# Mutating an antibody against a polyhydroxyalkanoic acid system protein

The target is a polyhydroxyalkanoic acid system protein from unclassified Bacteroidota.

Target sequence: MADVDITQPHAMSRANAKVAIERVAQDLEAQYGIPYHWDGDTLRFKGKGADGHLDVTDDAARLSIGLNFLLRNTVGADRIRREAEQMLEKHLAQEA

Starting antibody Fv, numbered sequentially along each chain: VH: EVQLVESGGGLVQPGGSLRLSCAASGFSEVLVIYSWVRQAPGKGLEWVANIVILGDITYYLDSLKGRFTISRDNAKNSLYLQMNSLRAEDTAVYYCARYEGEDGILFVPWGQGTLVTVSS VL: DIQMTQSPSSLSASVGDRVTITCRASQGISSDLAWYQQKPGKAPKLLLYAASSLASGVPSRFSGSGSGTDFTLTISSLQPEDFATYYCQQLKSVPWTFGQGTKVEIK

Backbone model:
Amino acid sequence: MADVDITQPHAMSRANAKVAIERVAQDLEAQYGIPYHWDGDTLRFKGKGADGHLDVTDDAARLSIGLNFLLRNTVGADRIRREAEQMLEKHLAQEA
Amino acid sequence: EVQLVESGGGLVQPGGSLRLSCAASGFSEVLVIYSWVRQAPGKGLEWVANIVILGDITYYLDSLKGRFTISRDNAKNSLYLQMNSLRAEDTAVYYCARYEGEDGILFVPWGQGTLVTVSS
Amino acid sequence: DIQMTQSPSSLSASVGDRVTITCRASQGISSDLAWYQQKPGKAPKLLLYAASSLASGVPSRFSGSGSGTDFTLTISSLQPEDFATYYCQQLKSVPWTFGQGTKVEIK
Repeated sequence: MADVDITQPHAMSRANAKVAIERVAQDLEAQYGIPYHWDGDTLRFKGKGADGHLDVTDDAARLSIGLNFLLRNTVGADRIRREAEQMLEKHLAQEA
Repeated sequence: EVQLVESGGGLVQPGGSLRLSCAASGFSEVLVIYSWVRQAPGKGLEWVANIVILGDITYYLDSLKGRFTISRDNAKNSLYLQMNSLRAEDTAVYYCARYEGEDGILFVPWGQGTLVTVSS
Repeated sequence: DIQMTQSPSSLSASVGDRVTITCRASQGISSDLAWYQQKPGKAPKLLLYAASSLASGVPSRFSGSGSGTDFTLTISSLQPEDFATYYCQQLKSVPWTFGQGTKVEIK
């Protein structure tokens, strides 16, 4: 069961939403070393106390994150949820 | 082979400052949590502070907040504890600990500690 | 904050004895508990994590049990090298508090 589950609506094209999401994933990989890859319209990431995926559809992004117990017991799922929601809302509000 | 080495302890007068260092060796970059723990002479273990490397999120024992600052230098794989306005009750051996791994259960052996003595 | 209370504060036992040390949390901590051994003048050494998982290189005479609030550390057959002070630590929430310690002395 995921520690964080988010569905963020978007009004972009699927392609543009994937570009916005990949930009975030590139920043996180550069900053924290969290590798990712695309599996079709699903971005998958795994490593370093957290793992998960993000499914991109024509009208939403669905993010699931699993945390190890150390991150769960320090940072907490609620804080990670808030940060992820803000990040998704910001980046998926892009004007095409 | 992972080792943690603390340094920077010494004798200091009340109101003084010290900066402790903890050097880590033998690890690749991973999501980690560093911790400082202290032990006053003849007493038990007391947690001091954590830093969660993801986001540099810090936590402190409430009584030390504002006087102690935990930080790290990613390039040097080093952890620091800046201790200001030192008091006699801060006299202790200070240990660093590092928690890492994808499942969050890998404990690195603690170092031997560094002694801080706060005395007139 | 979660308080950790160990019992007993000290004990004396003979080589070969079964020794049991308890740790009680003031709130539920699931199984997010570690046990440490500390000998005089040395750094603490991890014995068990996740309440019952044996750390690498630790002899099988050490075992742990419990979840929620009540935890035990058992040494099934005490050896001369087990003379030490033992601490529990909860890892559920900051501050990551320790018990006050249990000193084990060999008769």

All structures and binding outcomes here are computed predictions, not measurements.

## Trial 1: Light W96→L

Light W96→L would probably compromise binding. The CDR-L3 tryptophan rests against target L70 and T74, and with leucine the complex cannot be modelled reliably. A broad ring may cover this helical surface in a way that a smaller side chain cannot.

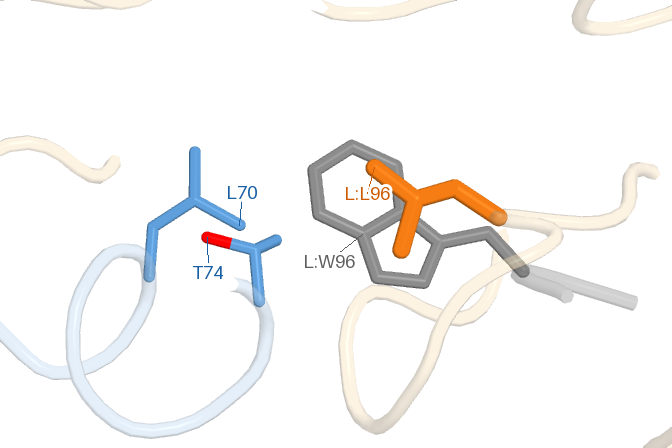
Light W96→L beside target L70 and T74, with the old side chain gray, the new one orange and target residues blue. Throughout, dashed lines are the polar contacts of just the one model drawn; only those that persist from model to model count as bonds in the text.

## Trial 2: Heavy G104→R

With heavy G104→R, predicted binding is comparable to the best design so far. The CDR-H3 glycine only grazes target N68, F69 and L70, and arginine finds no lasting partner. Glycine stays.

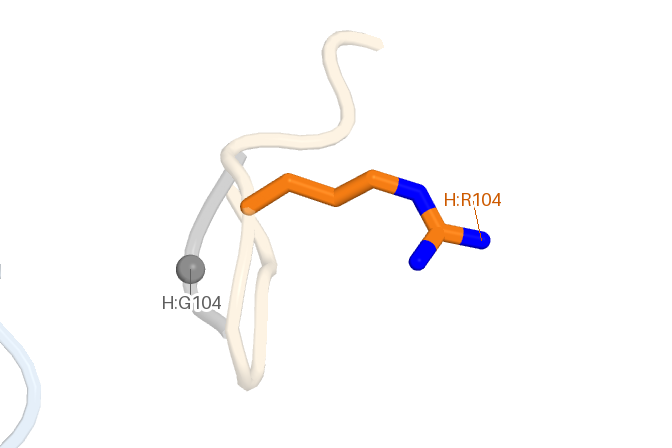
Heavy G104→R, with the old binder overlaid on the new pose and no target residue near enough to draw.

## Trial 3: Heavy I57→V

Heavy I57→V is predicted to be neutral. Both side chains lie against target V75 and R79, so this CDR-H2 position apparently can spare a carbon. Isoleucine is retained.

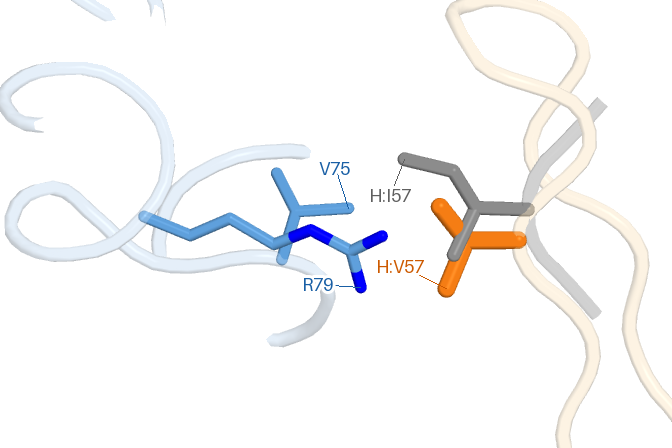
Heavy I57→V with target V75 and R79.

## Trial 4: Heavy I53→A and light D32→S

With heavy I53→A and light D32→S, engagement with the target likely fades. Heavy I53 brushes target Y32, while light D32, in CDR-L1, touches target F69 and hydrogen-bonds to N73. The variant has no dependable pose. Serine may be too short to reach N73, but either mutation could be responsible.

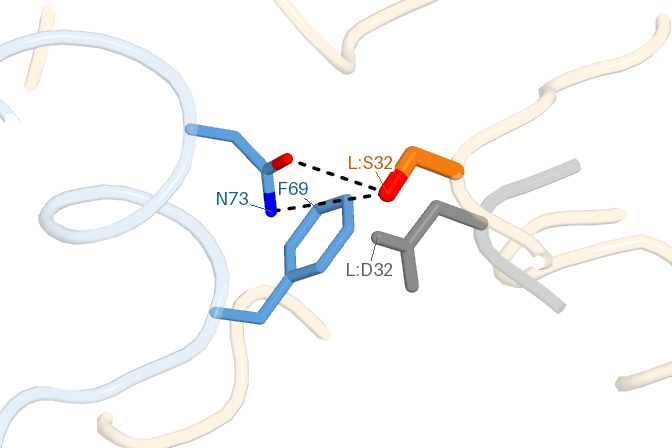
Light D32→S with target F69 and N73.

## Trial 5: Light S93→T

Under light S93→T, predicted binding is preserved. Both residues merely skim target N73 from CDR-L3. Heavy I105 picks up contact with target L70, without evident benefit, and the mutation is not kept.

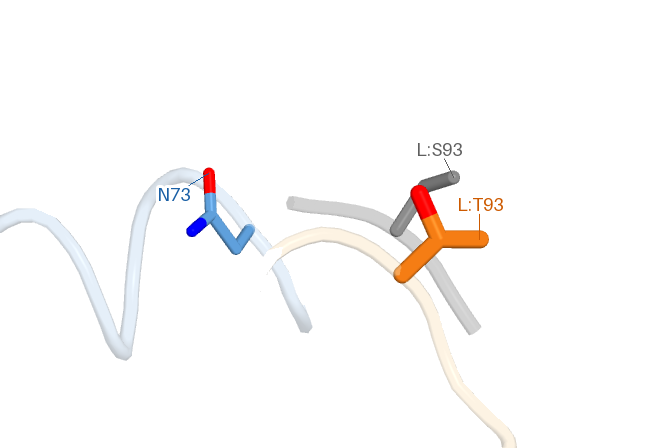
Light S93→T with target N73.

## Trial 6: Heavy L54→I

Heavy L54→I would probably improve binding. Leucine at this CDR-H2 position contacts target Y32, and isoleucine also reaches I34 in the adjoining loop. Branching nearer the backbone may fit the hydrophobic patch better in this design. The variant becomes the best design so far.

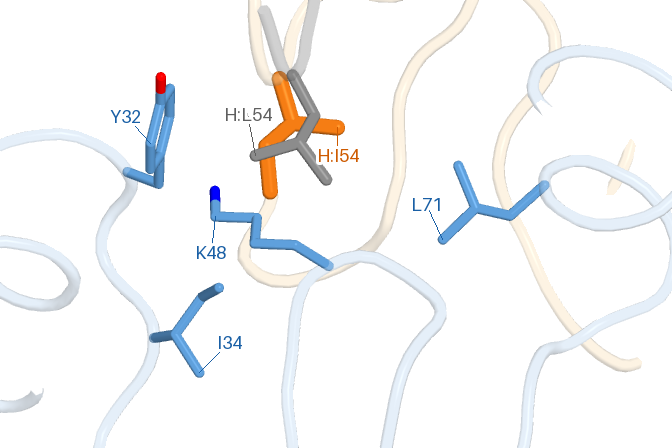
Heavy L54→I with target Y32, I34, K48 and L71.

## Trial 7: Heavy I54→P and light D32→T

With heavy I54→P and light D32→T, the antibody is predicted to bind far more weakly. The original residues contact target Y32 and I34, and target F69 and N73, respectively, but the variant cannot be placed with confidence. Proline could distort CDR-H2 and threonine could miss N73; their effects cannot be separated.

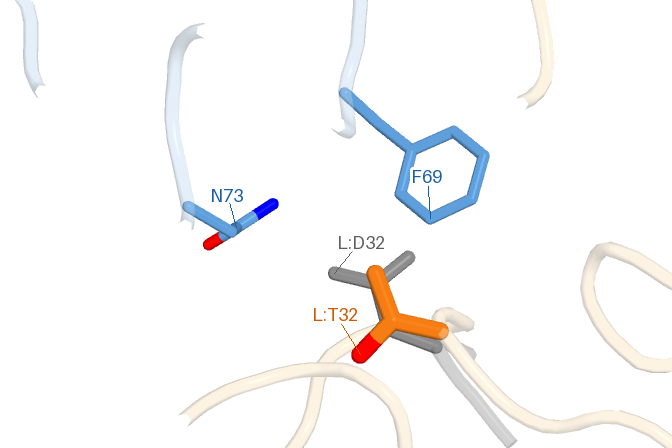
Light D32→T with target F69 and N73.

## Trial 8: Light L91→R

Light L91→R is predicted to be highly detrimental. This CDR-L3 leucine hydrogen-bonds to target N73 through its backbone, and arginine leaves the binding pose uncertain. Arginine has the same backbone atoms, so the likely trouble is accommodating its long, charged side chain.

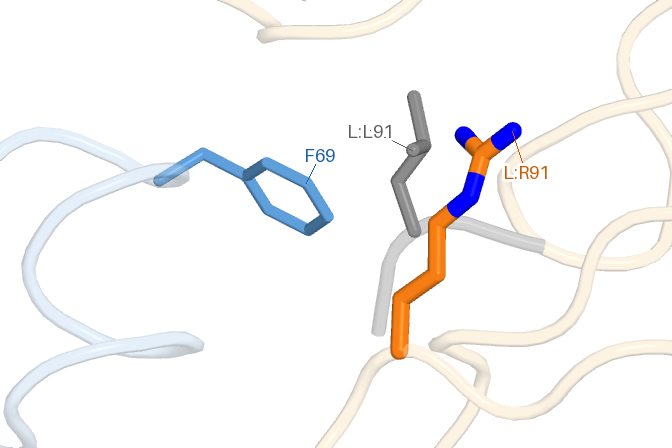
Light L91→R with target F69.

## Trial 9: Heavy L31→A and light D32→N

With heavy L31→A and light D32→N, engagement likely strengthens. In the best design so far, heavy L31 in CDR-H1 covers target K48, G49, L70 and L71. Alanine only grazes K48, but neighboring heavy V32 now meets K48, G49 and L70, suggesting that the loop resettles.

Light N32, an uncharged counterpart of aspartate, keeps the hydrogen bond to target N73 and gives up F69. Heavy I54 also loses target Y32. Neither mutation can be credited alone, and both are carried forward.

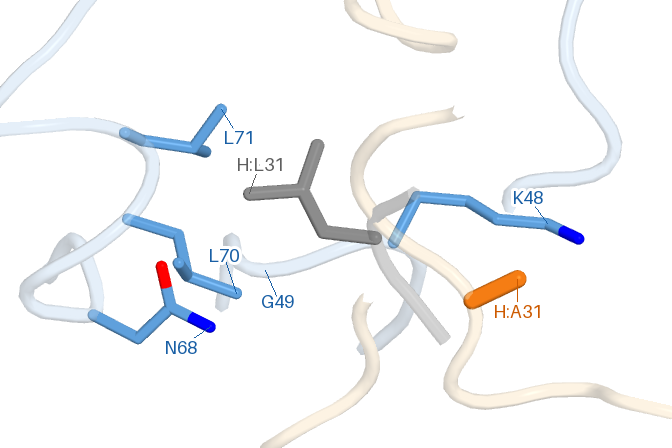
Heavy L31→A with target K48, G49, N68, L70 and L71.

## Trial 10: Heavy V32→L and heavy I57→Y

Under heavy V32→L and I57→Y, predicted binding is impaired. Leucine keeps valine's contacts with target K48, G49, L70 and L71. Tyrosine keeps target V75 and R79 and adds a hydrogen bond to E83, while heavy V52 gains target T74.

However, the backbone hydrogen bonds from heavy S28 to target K48 and from heavy G101 to target N68 disappear, as does heavy I33's contact with target T74. The extra bulk at one or both positions may shift the antibody. The pair is discarded.

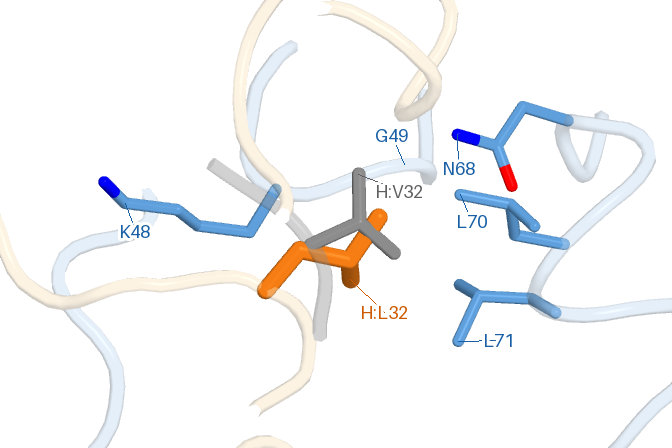
Heavy V32→L with target K48, G49, N68, L70 and L71.

## Trial 11: Heavy G101→N

Heavy G101→N would probably improve binding greatly. Glycine's backbone hydrogen bond to target N68 gives way to asparagine nestling against that residue. Further along CDR-H3, heavy D103 forms a salt bridge with target K46, and heavy L106 settles against target F69 and L70. Replacing a flexible glycine may favor a loop shape that brings these neighbors into play. This is now the best design so far.

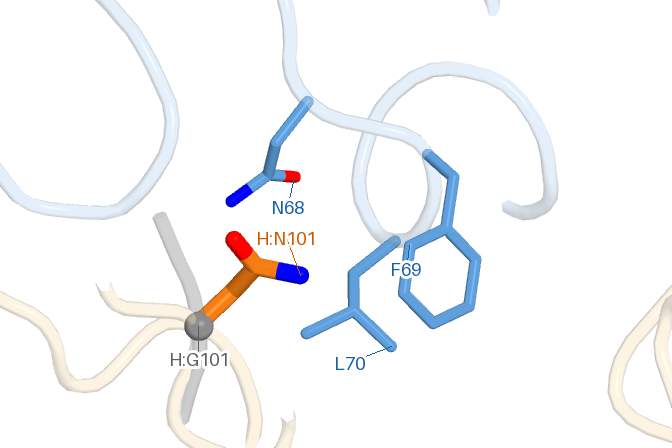
Heavy G101→N with target N68, F69 and L70.

## Trial 12: Heavy D56→G

With heavy D56→G, predicted binding is weaker. Either CDR-H2 residue makes only glancing contact with target Y32. In the framework, heavy N74 replaces heavy R72 as the hydrogen-bond partner of the target Q31 backbone. These contacts do not clearly explain the decline, and aspartate stays.

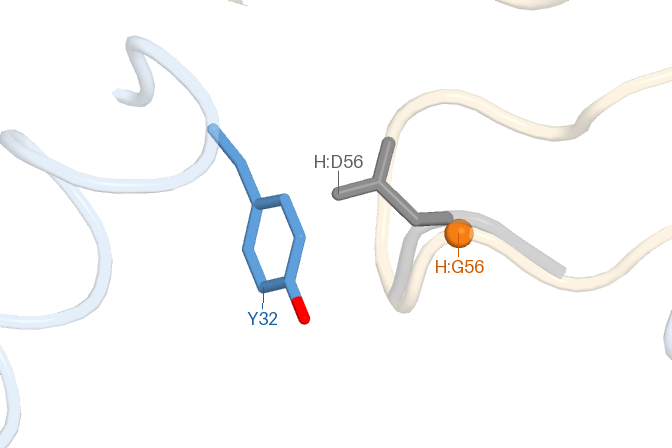
Heavy D56→G with target Y32.

## Trial 13: Heavy I54→W

Heavy I54→W is predicted to harm binding severely. Isoleucine now sits against target I34 and K48. Tryptophan keeps both, adds A50 and L71, and hydrogen-bonds to the K48 backbone, while heavy E29 loses target P35. The ring may crowd the neighboring loops, though the contacts alone hardly account for so large a drop.

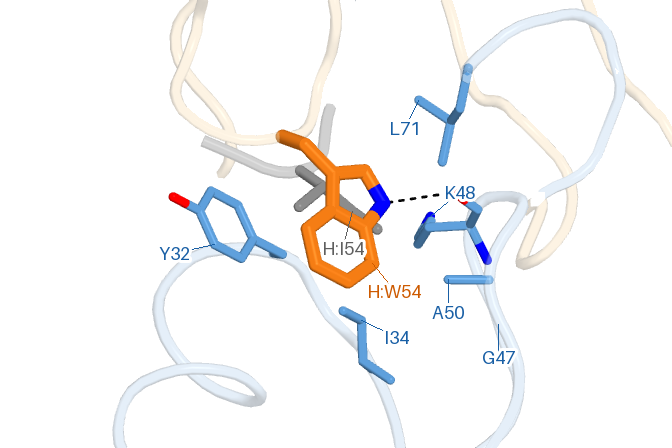
Heavy I54→W with target Y32, I34, G47, K48, A50 and L71.

## Trial 14: Heavy I54→L

With heavy I54→L, engagement likely remains steady. Leucine holds target I34 but lets go of K48. Isoleucine's advantage in trial 6 therefore seems to depend on the surrounding design, which has since changed. Isoleucine is kept.

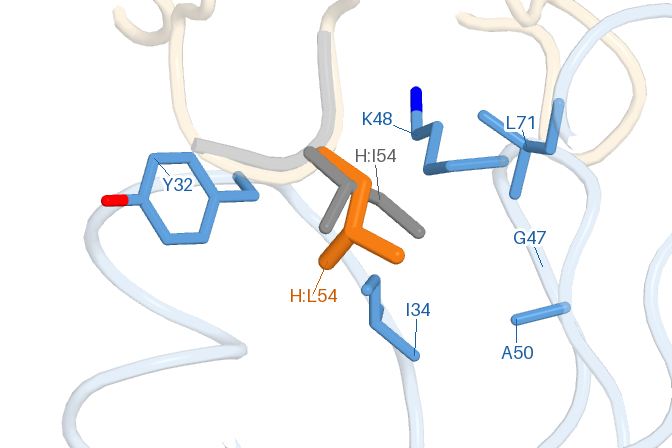
Heavy I54→L with target Y32, I34, G47, K48, A50 and L71.

## Trial 15: Light L91→Q

Under light L91→Q, predicted binding is sharply impaired. The backbone hydrogen bond to target N73 survives, but heavy I33 and Y99 lose target L70, and heavy D103 loses its salt bridge to target K46. Together with the arginine result, this suggests that a nonpolar side chain here supports the heavy-chain loops.

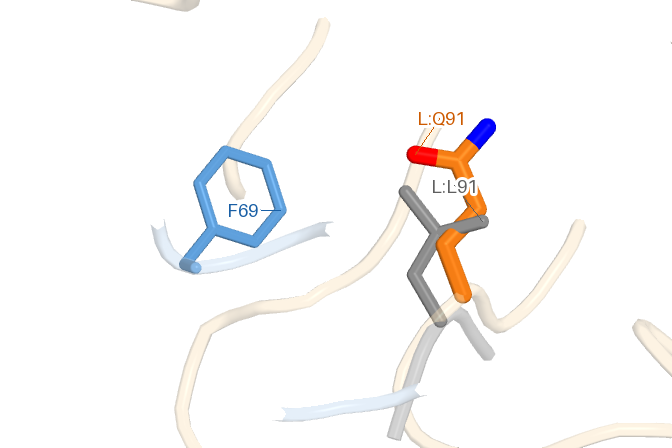
Light L91→Q with target F69.

## Trial 16: Heavy I57→E

Heavy I57→E would probably weaken binding. Glutamate forms a salt bridge with target R79 but gives up isoleucine's nonpolar contacts with V75 and R79. Since valine was tolerated, hydrophobic contact seems to matter more here than pairing charges.

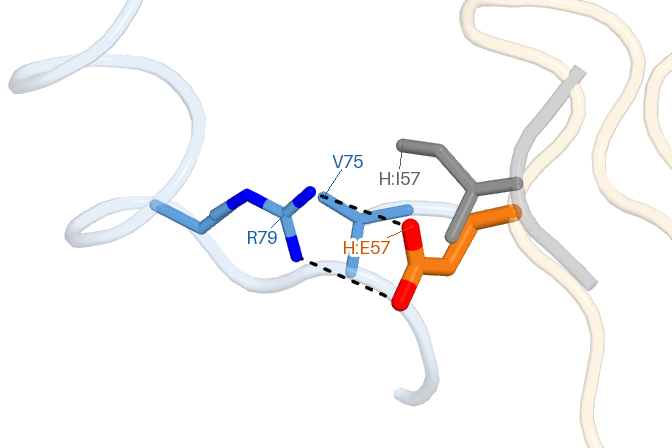
Heavy I57→E with target V75 and R79.

## What the predictions favor

The best design overall comes from trial 11 and carries heavy L31→A, L54→I and G101→N, plus light D32→N. It has a confidently modelled interface and is predicted to bind far better than the starting antibody.

Final sequence: VH: EVQLVESGGGLVQPGGSLRLSCAASGFSEVAVIYSWVRQAPGKGLEWVANIVIIGDITYYLDSLKGRFTISRDNAKNSLYLQMNSLRAEDTAVYYCARYENEDGILFVPWGQGTLVTVSS VL: DIQMTQSPSSLSASVGDRVTITCRASQGISSNLAWYQQKPGKAPKLLLYAASSLASGVPSRFSGSGSGTDFTLTISSLQPEDFATYYCQQLKSVPWTFGQGTKVEIK

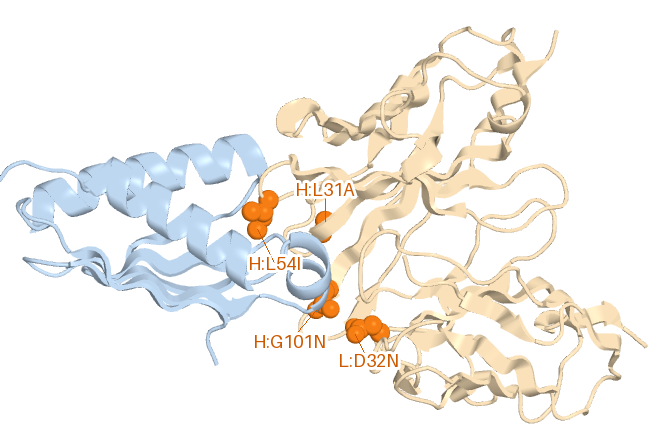
The final complex, with the target pale blue, the binder pale orange and side chains that differ from the start as orange spheres.

The predictions favor hydrophobic cover for the target's helical surface at F69, L70, L71, T74 and V75, supplied by heavy V32, I33, V52, Y99 and L106 and the large ring of light W96. Heavy 54 suits isoleucine or leucine beside target I34, and heavy 57 suits isoleucine or valine beside target V75 and R79.

Polar contacts surround this patch. Target N73 takes hydrogen bonds from light N32 and the light L91 backbone, while target K48 takes them from the CDR-H1 backbone. Asparagine is favored at heavy 101, against target N68, with acidic heavy D103 meeting target K46.

The changes to avoid are leucine at light 96, polar or charged replacements at light 91, tryptophan at heavy 54, glycine at heavy 56 and glutamate at heavy 57. A new hydrogen bond or salt bridge is not enough if the surrounding fit suffers.